# Editing a Nanobody Against a DUF1801 Domain-Containing Protein

The target is a DUF1801 domain-containing protein from *Ideonella*; the binder is a nanobody (VHH). Each chain is numbered sequentially as shown.

Target sequence: MDEGAAAVQAWIEDWPDAAVRQRLRDIRALLQRCVPDGQERLSYRMPTMFRGGVVLHYAAFQQHIGLYPPVRDAALRARLAPWAGPKGNLQLRHDQPLPMDLIEAVVRARLAEQRR

Starting binder sequence: QVQLVESGGGPVEAGGSLRLSCAASGRTSDNFAMAWFRQAPGKEREFLSVLRWSDGSTSIADSVKGRFTMSRDPAKITVYLQMNGLKPEDTAVYYCAALLEDLVDDINRYGYLKDWGQGTQVTVSS

Co-folded model of the target and the binder:
Amino acid sequence: MDEGAAAVQAWIEDWPDAAVRQRLRDIRALLQRCVPDGQERLSYRMPTMFRGGVVLHYAAFQQHIGLYPPVRDAALRARLAPWAGPKGNLQLRHDQPLPMDLIEAVVRARLAEQRR
Amino acid sequence: QVQLVESGGGPVEAGGSLRLSCAASGRTSDNFAMAWFRQAPGKEREFLSVLRWSDGSTSIADSVKGRFTMSRDPAKITVYLQMNGLKPEDTAVYYCAALLEDLVDDINRYGYLKDWGQGTQVTVSS
């Protein structure tokens, strides 16, 4: 395990709420599956998947998990609106089910946005 | 990776002023912000202010509004915290942080942040 992946794992496992830790693990696993040649590290003090550039930052807060940055695809942004904050960042509340199919769509859109 | 250096702290009498500096180096994204926090002995780290680098706009915590002002030097990645009307209650270690601009709405929950630098000590005597 490289130093970046170890730092991400430690960050996640240090989170106090066990249910939130599992959500973070689930998002991490989805990112690893979608970006098998990606690199993980902490960036701006939060777990981040890279593939050349940032694919996605993710972090837990008191009431939600945040995903950054927003996707640019307008159709996908419209589908994400129920979970979107004011600037389009996703706020995935701990008291609601994780929309894993939509999170996967976000990851794939972010990967497509990095192509030229 | 951004490296930050805080400076400008020291002893000051109540009612006095200080100007803190935070110089950033290394790689930054287009959508970043710089923020000031402080931590008094035995207390949780407290958000004070944030400056969005994209447009230079700032937000100040209610607890210091009217006394503290944040600004930047656009020629280099440096932000300042001007502190006026200092009180003994302002005694703390002051910290600078770089963040994704998108996190500004959640900044009051940054108590989970790790790897804070040394900070700069401000000591206000009565």
């Amino acid at each position: 395990m490289d130093e970046g992946a170890a730092a991400v794992q430690a960050w996640i496992e240090d989170w106090p709420d066990a249910a939130v830790r599992q959500r973070l693990r689930d998002i991490r696993a989805l990112l690893q599956r979608c970006v098998p040649d990606g690199q993980e590290r902490l960036s701006y003090r939060m777990p981040t998947m890279f593939r050349g550039g940032v694919v996605l930052h993710y972090a837990a807060f008191q009431q939600h998990i945040g995903l950054y940055p927003p996707v640019r695809d307008a159709a996908l942004r419209a589908r994400l609106a129920p979970w979107a904050g004011p600037k389009g960042n996703l706020q995935l509340r701990h008291d609601q089910p994780l929309p894993m199919d939509l999170i996967e769509a976000v990851v794939r859109a972010r990967l497509a946005e990095q192509r030229r | 990776q951004v490296q930050l250096v805080e400076s400008g702290g020291g002893p000051v009498e109540a009612g006095g002023s200080l100007r803190l500096s935070c110089a950033a180096s290394g790689r930054t994204s287009d959508n970043f912000a710089m923020a000031w926090f402080r931590q008094a002995p035995g207390k949780e780290r407290e958000f004070l202010s944030v400056l969005r680098w994209s447009d230079g706009s700032t937000s100040i915590a209610d607890s210091v509004k009217g006394r503290f002002t944040m600004s930047r030097d656009p020629a280099k990645i440096t932000v300042y915290l001007q502190m006026n009307g200092l009180k003994p209650e302002d005694t703390a270690v002051y910290y600078c942080a770089a963040l994704l601009e998108d996190l500004v709405d959640d900044i009051n929950r940054y108590g989970y942040l790790k790897d804070w630098g040394q900070g700069t000590q401000v000591t206000v005597s009565s």

The structures and binding effects described here were all computed, not measured.

## L100D + E101K + R109L

All three edits fell in CDR3, the binder's longest loop. In the template (the best design so far, here the starting binder), L100 packed on target residues Y44, M46, H57 and Y68. E101 had no steady target contact, and R109 only grazed target F61.

The mutant was inferior by the score, so the template stayed. The model found no reliable placement for the new side chains. A likely reason is that D100 put a charge where a nonpolar side chain had packed, though the three edits were not separated.

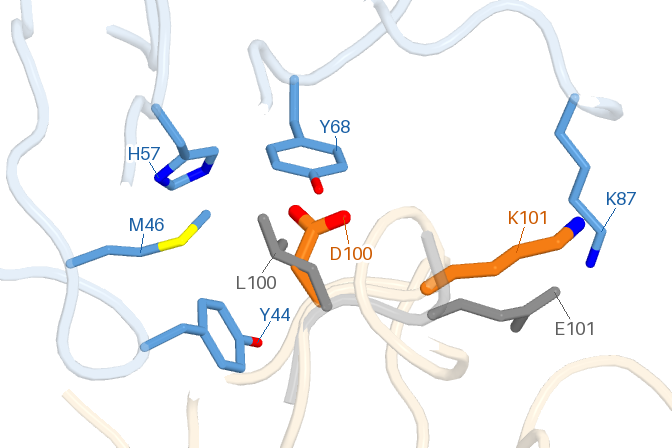
Close-up of L100D and E101K laid onto the template's pose, with old side chains gray, new ones orange, and target Y44, M46, H57, Y68 and K87 blue. Each close-up shows one of several predicted models, with close polar atoms joined by dashes; the text counts only contacts that most of the models share.

## L103N + D106V + L113A

Also in CDR3, L103 packed on target M46 and Y68, D106 hydrogen-bonded to target H64 and Y68, and L113 packed on target R45.

The calculation disfavored this mutant, and the template was kept. None of the three new residues had a dependable modelled position. V106 cannot hydrogen-bond through its side chain, which may have cost the contacts to H64 and Y68, but N103 and A113 could have contributed as well.

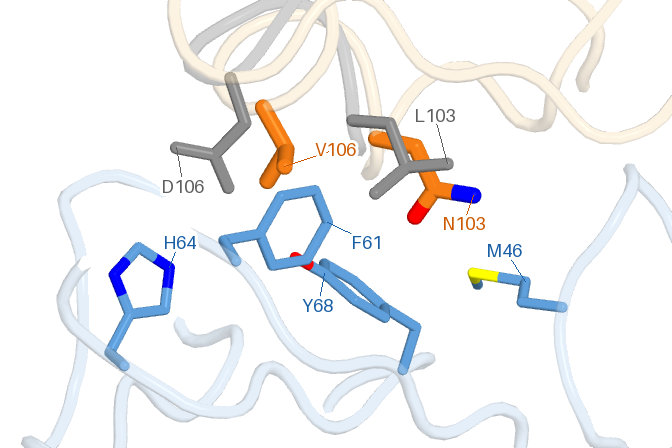
D106V and L103N laid onto the template's pose, with target M46, F61, H64 and Y68.

## L99Y + R109K

Both template residues sat at the edge of the contact: L99 brushed target Y44, and R109 brushed target F61. R109K kept the positive charge, while L99Y brought in a larger, aromatic side chain.

The mutant ranked worse and was not carried forward. Its pose was too uncertain to read contacts from, and the template's slight contacts at these positions do not explain the loss.

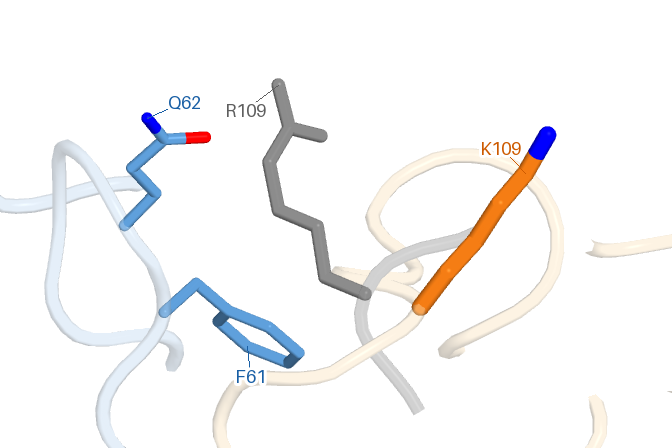
R109K in CDR3, with target F61 and Q62.

## L100I + D106S + L113A

Here L100, with its packing on target Y44, M46, H57 and Y68, became another nonpolar residue of similar size. D106, the hydrogen-bonding partner of target H64 and Y68, became a short polar one, and L113, which packed on target R45, was cut back to alanine.

The result was a predicted loss, leaving the template unchanged. No trustworthy pose emerged. Since I100 stayed nonpolar, lost greasiness there cannot be the explanation; the shorter side chains at 106 and 113 may have given up contact.

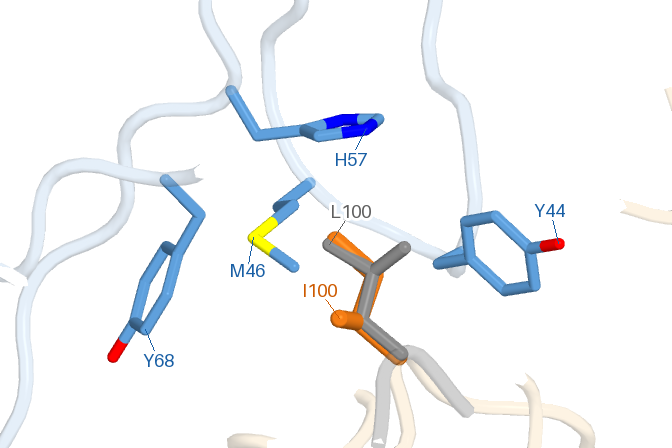
L100I in CDR3, with target Y44, M46, H57 and Y68.

## D102G + D106T

D102 packed on target Y68 and N89, and D106 hydrogen-bonded to target H64 and Y68. The edits removed one side chain entirely and replaced the other with a smaller, uncharged one.

Together they were predicted to be harmful, and the template stood. The modelled placement was again unreliable. G102 had no side chain left to pack on Y68 or N89, a plausible cause, but T106 cannot be ruled out.

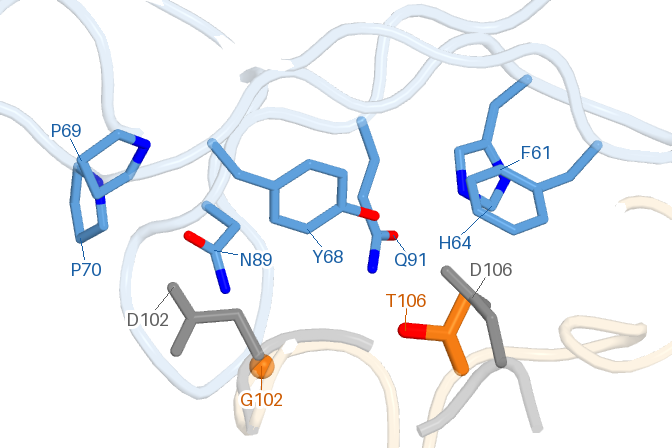
D102G and D106T, with target F61, H64, Y68, P69, P70, N89 and Q91.

## L99M + L103D + K114H

L99 made only slight contact with target Y44, while L103 packed on target M46 and Y68. K114 formed a salt bridge with target D14, and its backbone hydrogen-bonded to target R45.

By the score the mutant was inferior, and none of it was kept. The new side chains could not be placed with confidence. D103 put a charge where leucine had made nonpolar contact, probably a poor exchange, though K114H also put the salt bridge at risk.

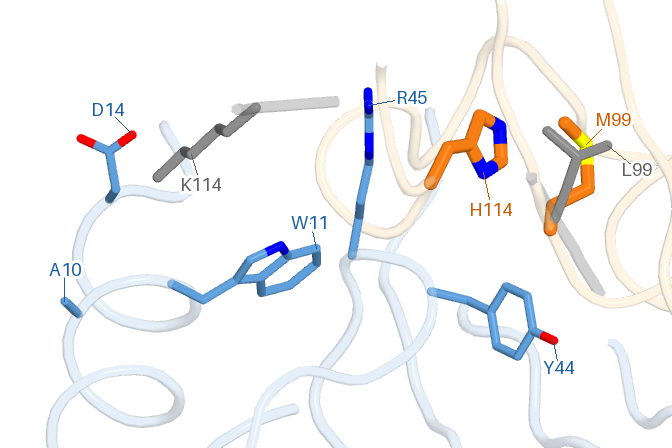
K114H and L99M laid onto the template's pose, with target A10, W11, D14, Y44 and R45.

## L100S + R109F + L113E

L100 again stood against target Y44, M46, H57 and Y68. R109 touched target F61 lightly, and L113 packed on target R45.

This mutant ranked worse than the template, which remained in place. The prediction gave no firm pose. S100 is small and polar, so it probably could not replace leucine's packing; the effects of F109 and E113 remain unknown.

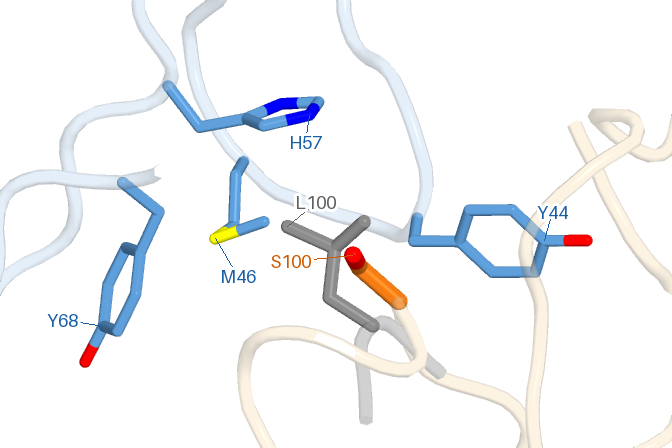
L100S in CDR3, with target Y44, M46, H57 and Y68.

## F32D + L100Q

F32, in CDR1, packed on target Y44. L100 packed on the same tyrosine and on target M46, H57 and Y68.

The calculation disfavored the pair, and the template was retained. Neither new residue was confidently placed. Both edits exchanged a nonpolar side chain for a polar or charged one beside Y44, which likely weakened the packing there.

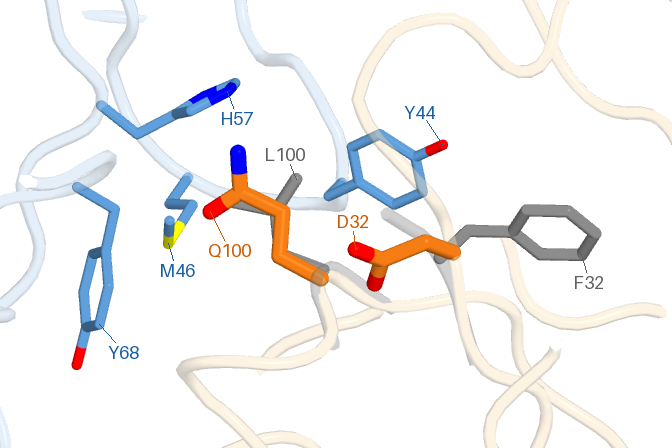
L100Q and F32D laid onto the template's pose, with target Y44, M46, H57 and Y68.

## R109W + Y112F

R109 had only a slight contact with target F61, and Y112 packed on target W15. Both edits were in CDR3.

The mutant ranked better and became the new template, carrying W109 and F112. F112 now packed on target R45 and F61, while W109 had no steady target contact. Elsewhere, the binder's D105 came to pack on target K87. Phenylalanine kept the aromatic ring without the polar hydroxyl, which may suit packing on F61, but the pair was never split.

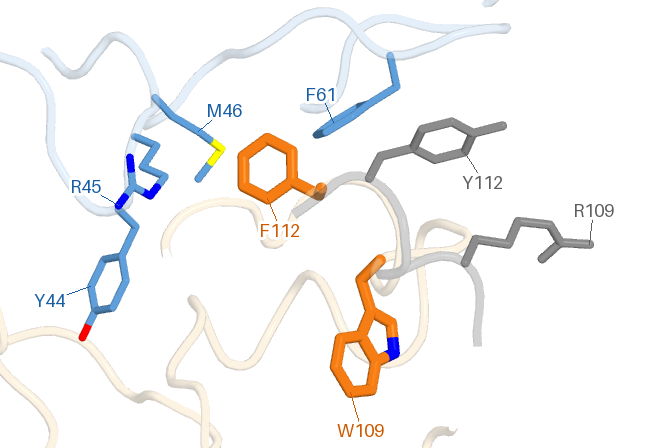
Y112F and R109W, with the old binder laid onto the new pose and target Y44, R45, M46 and F61.

## L103I + D106A + D115N

In the new template, L103 packed on target M46, F61 and Y68. D106 hydrogen-bonded to target H64, Y68 and Q91 and also packed on Y68. D115 barely met target R45.

The score hardly moved, so the mutant was judged harmless overall and the template was kept. The pose shifted: I103 held F61 and Y68, A106 lost its steady contacts, and N115 gained a backbone hydrogen bond to R45. F112 lost its packing on R45 and F61, while the binder's E101 formed a salt bridge with target K87. New contacts may have offset the lost ones.

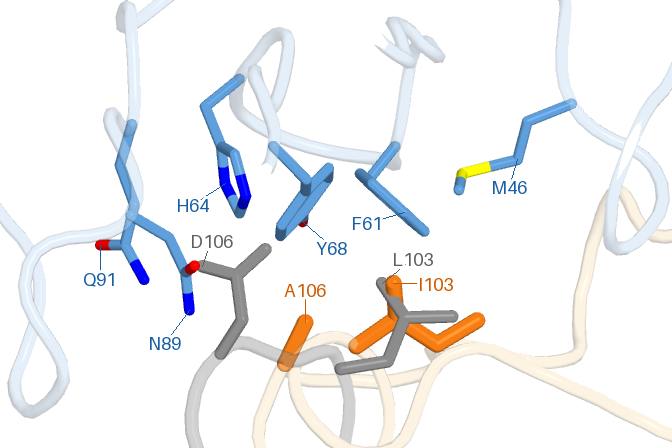
L103I and D106A, with target M46, F61, H64, Y68, N89 and Q91.

## D102A + L103I + G111K

D102 packed on target Y68, L103 on target M46, F61 and Y68, and G111 had no steady target contact.

This was a predicted gain, and all three edits entered the template. A102 still packed on Y68, I103 kept all three of its partners, and K111 touched nothing steadily. F112 regained target W15 and added Q62, although D106 lost its hydrogen bond to Y68. A102 may suit Y68 because it packs there without carrying a charge, but the gain cannot be assigned to one edit.

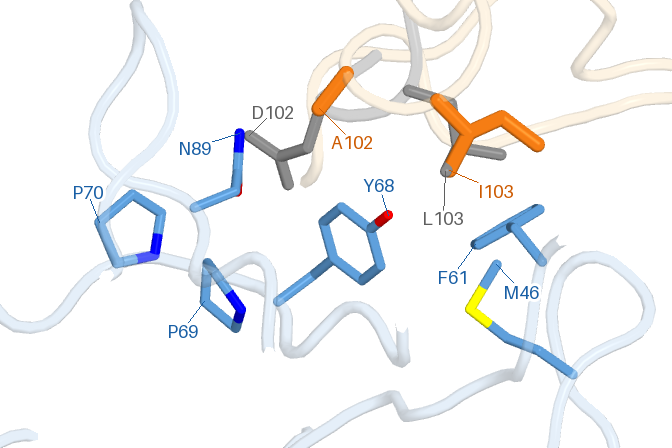
L103I and D102A, with target M46, F61, Y68, P69, P70 and N89.

## D30N + L99P

D30, in CDR1, packed on target Y44 and hydrogen-bonded to target H57. L99 touched target Y44 and R45 only lightly.

The mutant ranked far worse, and the template stayed. N30 had no steady target contact, and P99 barely reached Y44. The binder's S29 and N31 gained hydrogen bonds to Y44, but T28 lost one. The loss of D30's contacts probably mattered, though proline's rigidity could also have disturbed CDR3.

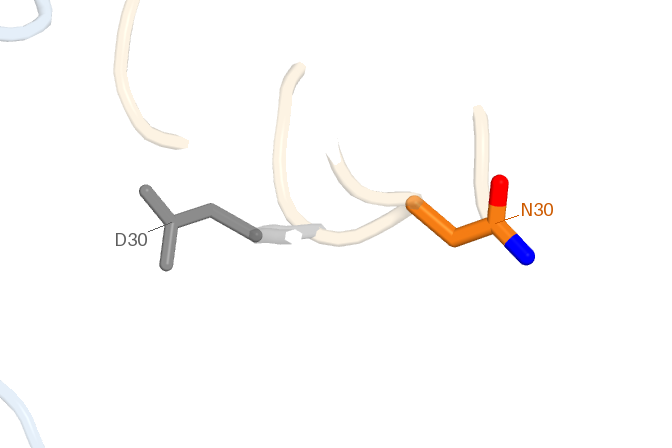
D30N in CDR1, with the old binder laid onto the new pose and no target residue close enough to be drawn.

## D106Y

This edit stood alone. D106 hydrogen-bonded to target H64 and Q91.

The calculation favored the mutant, and Y106 joined the template. It packed on target F61, H64 and Y68 and hydrogen-bonded to Y68. The binder's D105 lost a salt bridge with target K87, yet the net result was still a predicted gain. Tyrosine probably suited this aromatic surroundings because it offers a broad ring as well as a polar group.

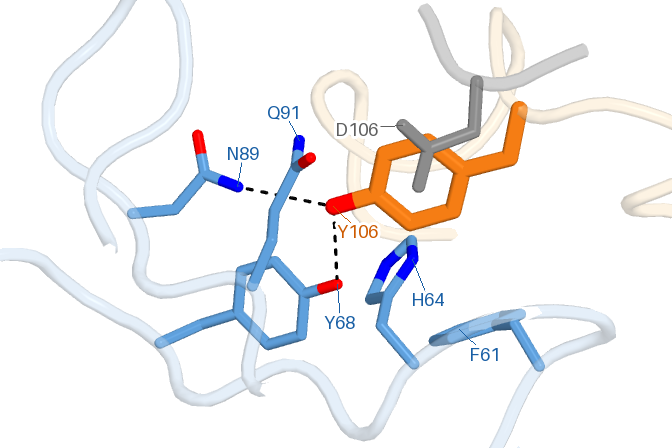
D106Y in CDR3, with target F61, H64, Y68, N89 and Q91.

## A98V + D115M

A98 packed on target Y44. D115 packed on target L42, and its backbone hydrogen-bonded to target R45.

The mutant was superior by the score, and both edits were carried forward. V98 still packed on Y44. M115 kept the L42 contact and the backbone hydrogen bond while adding packing on R45. Methionine's longer, nonpolar side chain may explain part of the gain, which the two edits share.

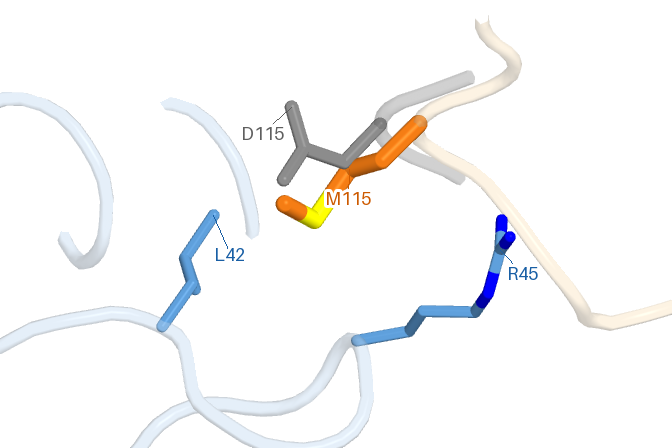
D115M in CDR3, with target L42 and R45.

## V98A + Y106A + M115N

V98 packed on target Y44. Y106 packed on target F61, H64 and Y68 and hydrogen-bonded to Y68. M115 packed on target L42 and R45, with its backbone hydrogen-bonded to R45.

The combination was predicted to be harmful, and the template was unchanged. A98 still met Y44, but A106 kept only F61, and N115 kept only the backbone hydrogen bond. The lost side-chain contact at 106 and 115 probably outweighed the new packing of the binder's I103 on target M46.

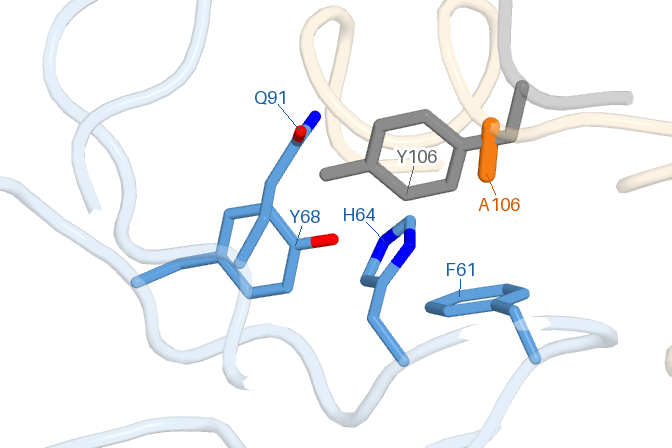
Y106A in CDR3, with target F61, H64, Y68 and Q91.

## V98A + A102E + I103L

V98 packed on target Y44, A102 on target Y68, and I103 on target F61 and Y68.

The mutant ranked far worse, and the template was kept. No confident placement was found. A98 and L103 had both served in earlier templates, so E102, larger than either the alanine or the original aspartate, is the likelier problem, though this was not isolated.

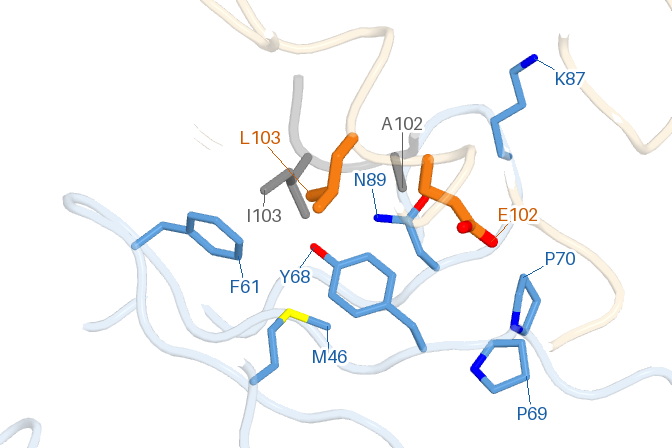
I103L and A102E, with target M46, F61, Y68, P69, P70, K87 and N89.

## The final design

The best design was therefore the template that gained A98V + D115M. It also carried D102A, L103I, D106Y, R109W, G111K and Y112F, and it ranked far better than the starting binder.

Final binder sequence: QVQLVESGGGPVEAGGSLRLSCAASGRTSDNFAMAWFRQAPGKEREFLSVLRWSDGSTSIADSVKGRFTMSRDPAKITVYLQMNGLKPEDTAVYYCAVLLEAIVDYINWYKFLKMWGQGTQVTVSS

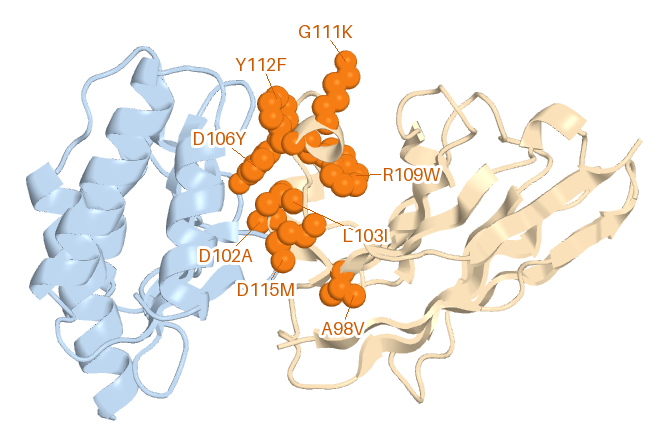
The whole final complex, with the target pale blue, the binder pale orange, and side chains that differ from the start shown as orange spheres.

## What this target wants from a binder

The predictions favor a largely nonpolar CDR3 with a few well-placed polar groups. At 100, they favor leucine against target Y44, M46, H57 and Y68; every replacement lost, though always alongside other edits. At 103, leucine and isoleucine both served, while mutants with asparagine or aspartate lost. At 102, compact alanine appeared in the best design, and mutants with glycine or glutamate fell behind.

The clearest lesson is at 106, where tyrosine won on its own beside target F61, H64 and Y68. Smaller residues there never accompanied a gain. An aromatic residue at 112 suits target W15, F61 and Q62, and methionine at 115 suits L42 and R45. Small nonpolar residues at 98 can pack on Y44.

Polar contacts matter too: K114 pairs with target D14, and D30 is best left alone, since its only replacement came with a large predicted loss. The predictions advise against placing charge at 100 or 103, or trimming 106, although most of these warnings come from combined edits.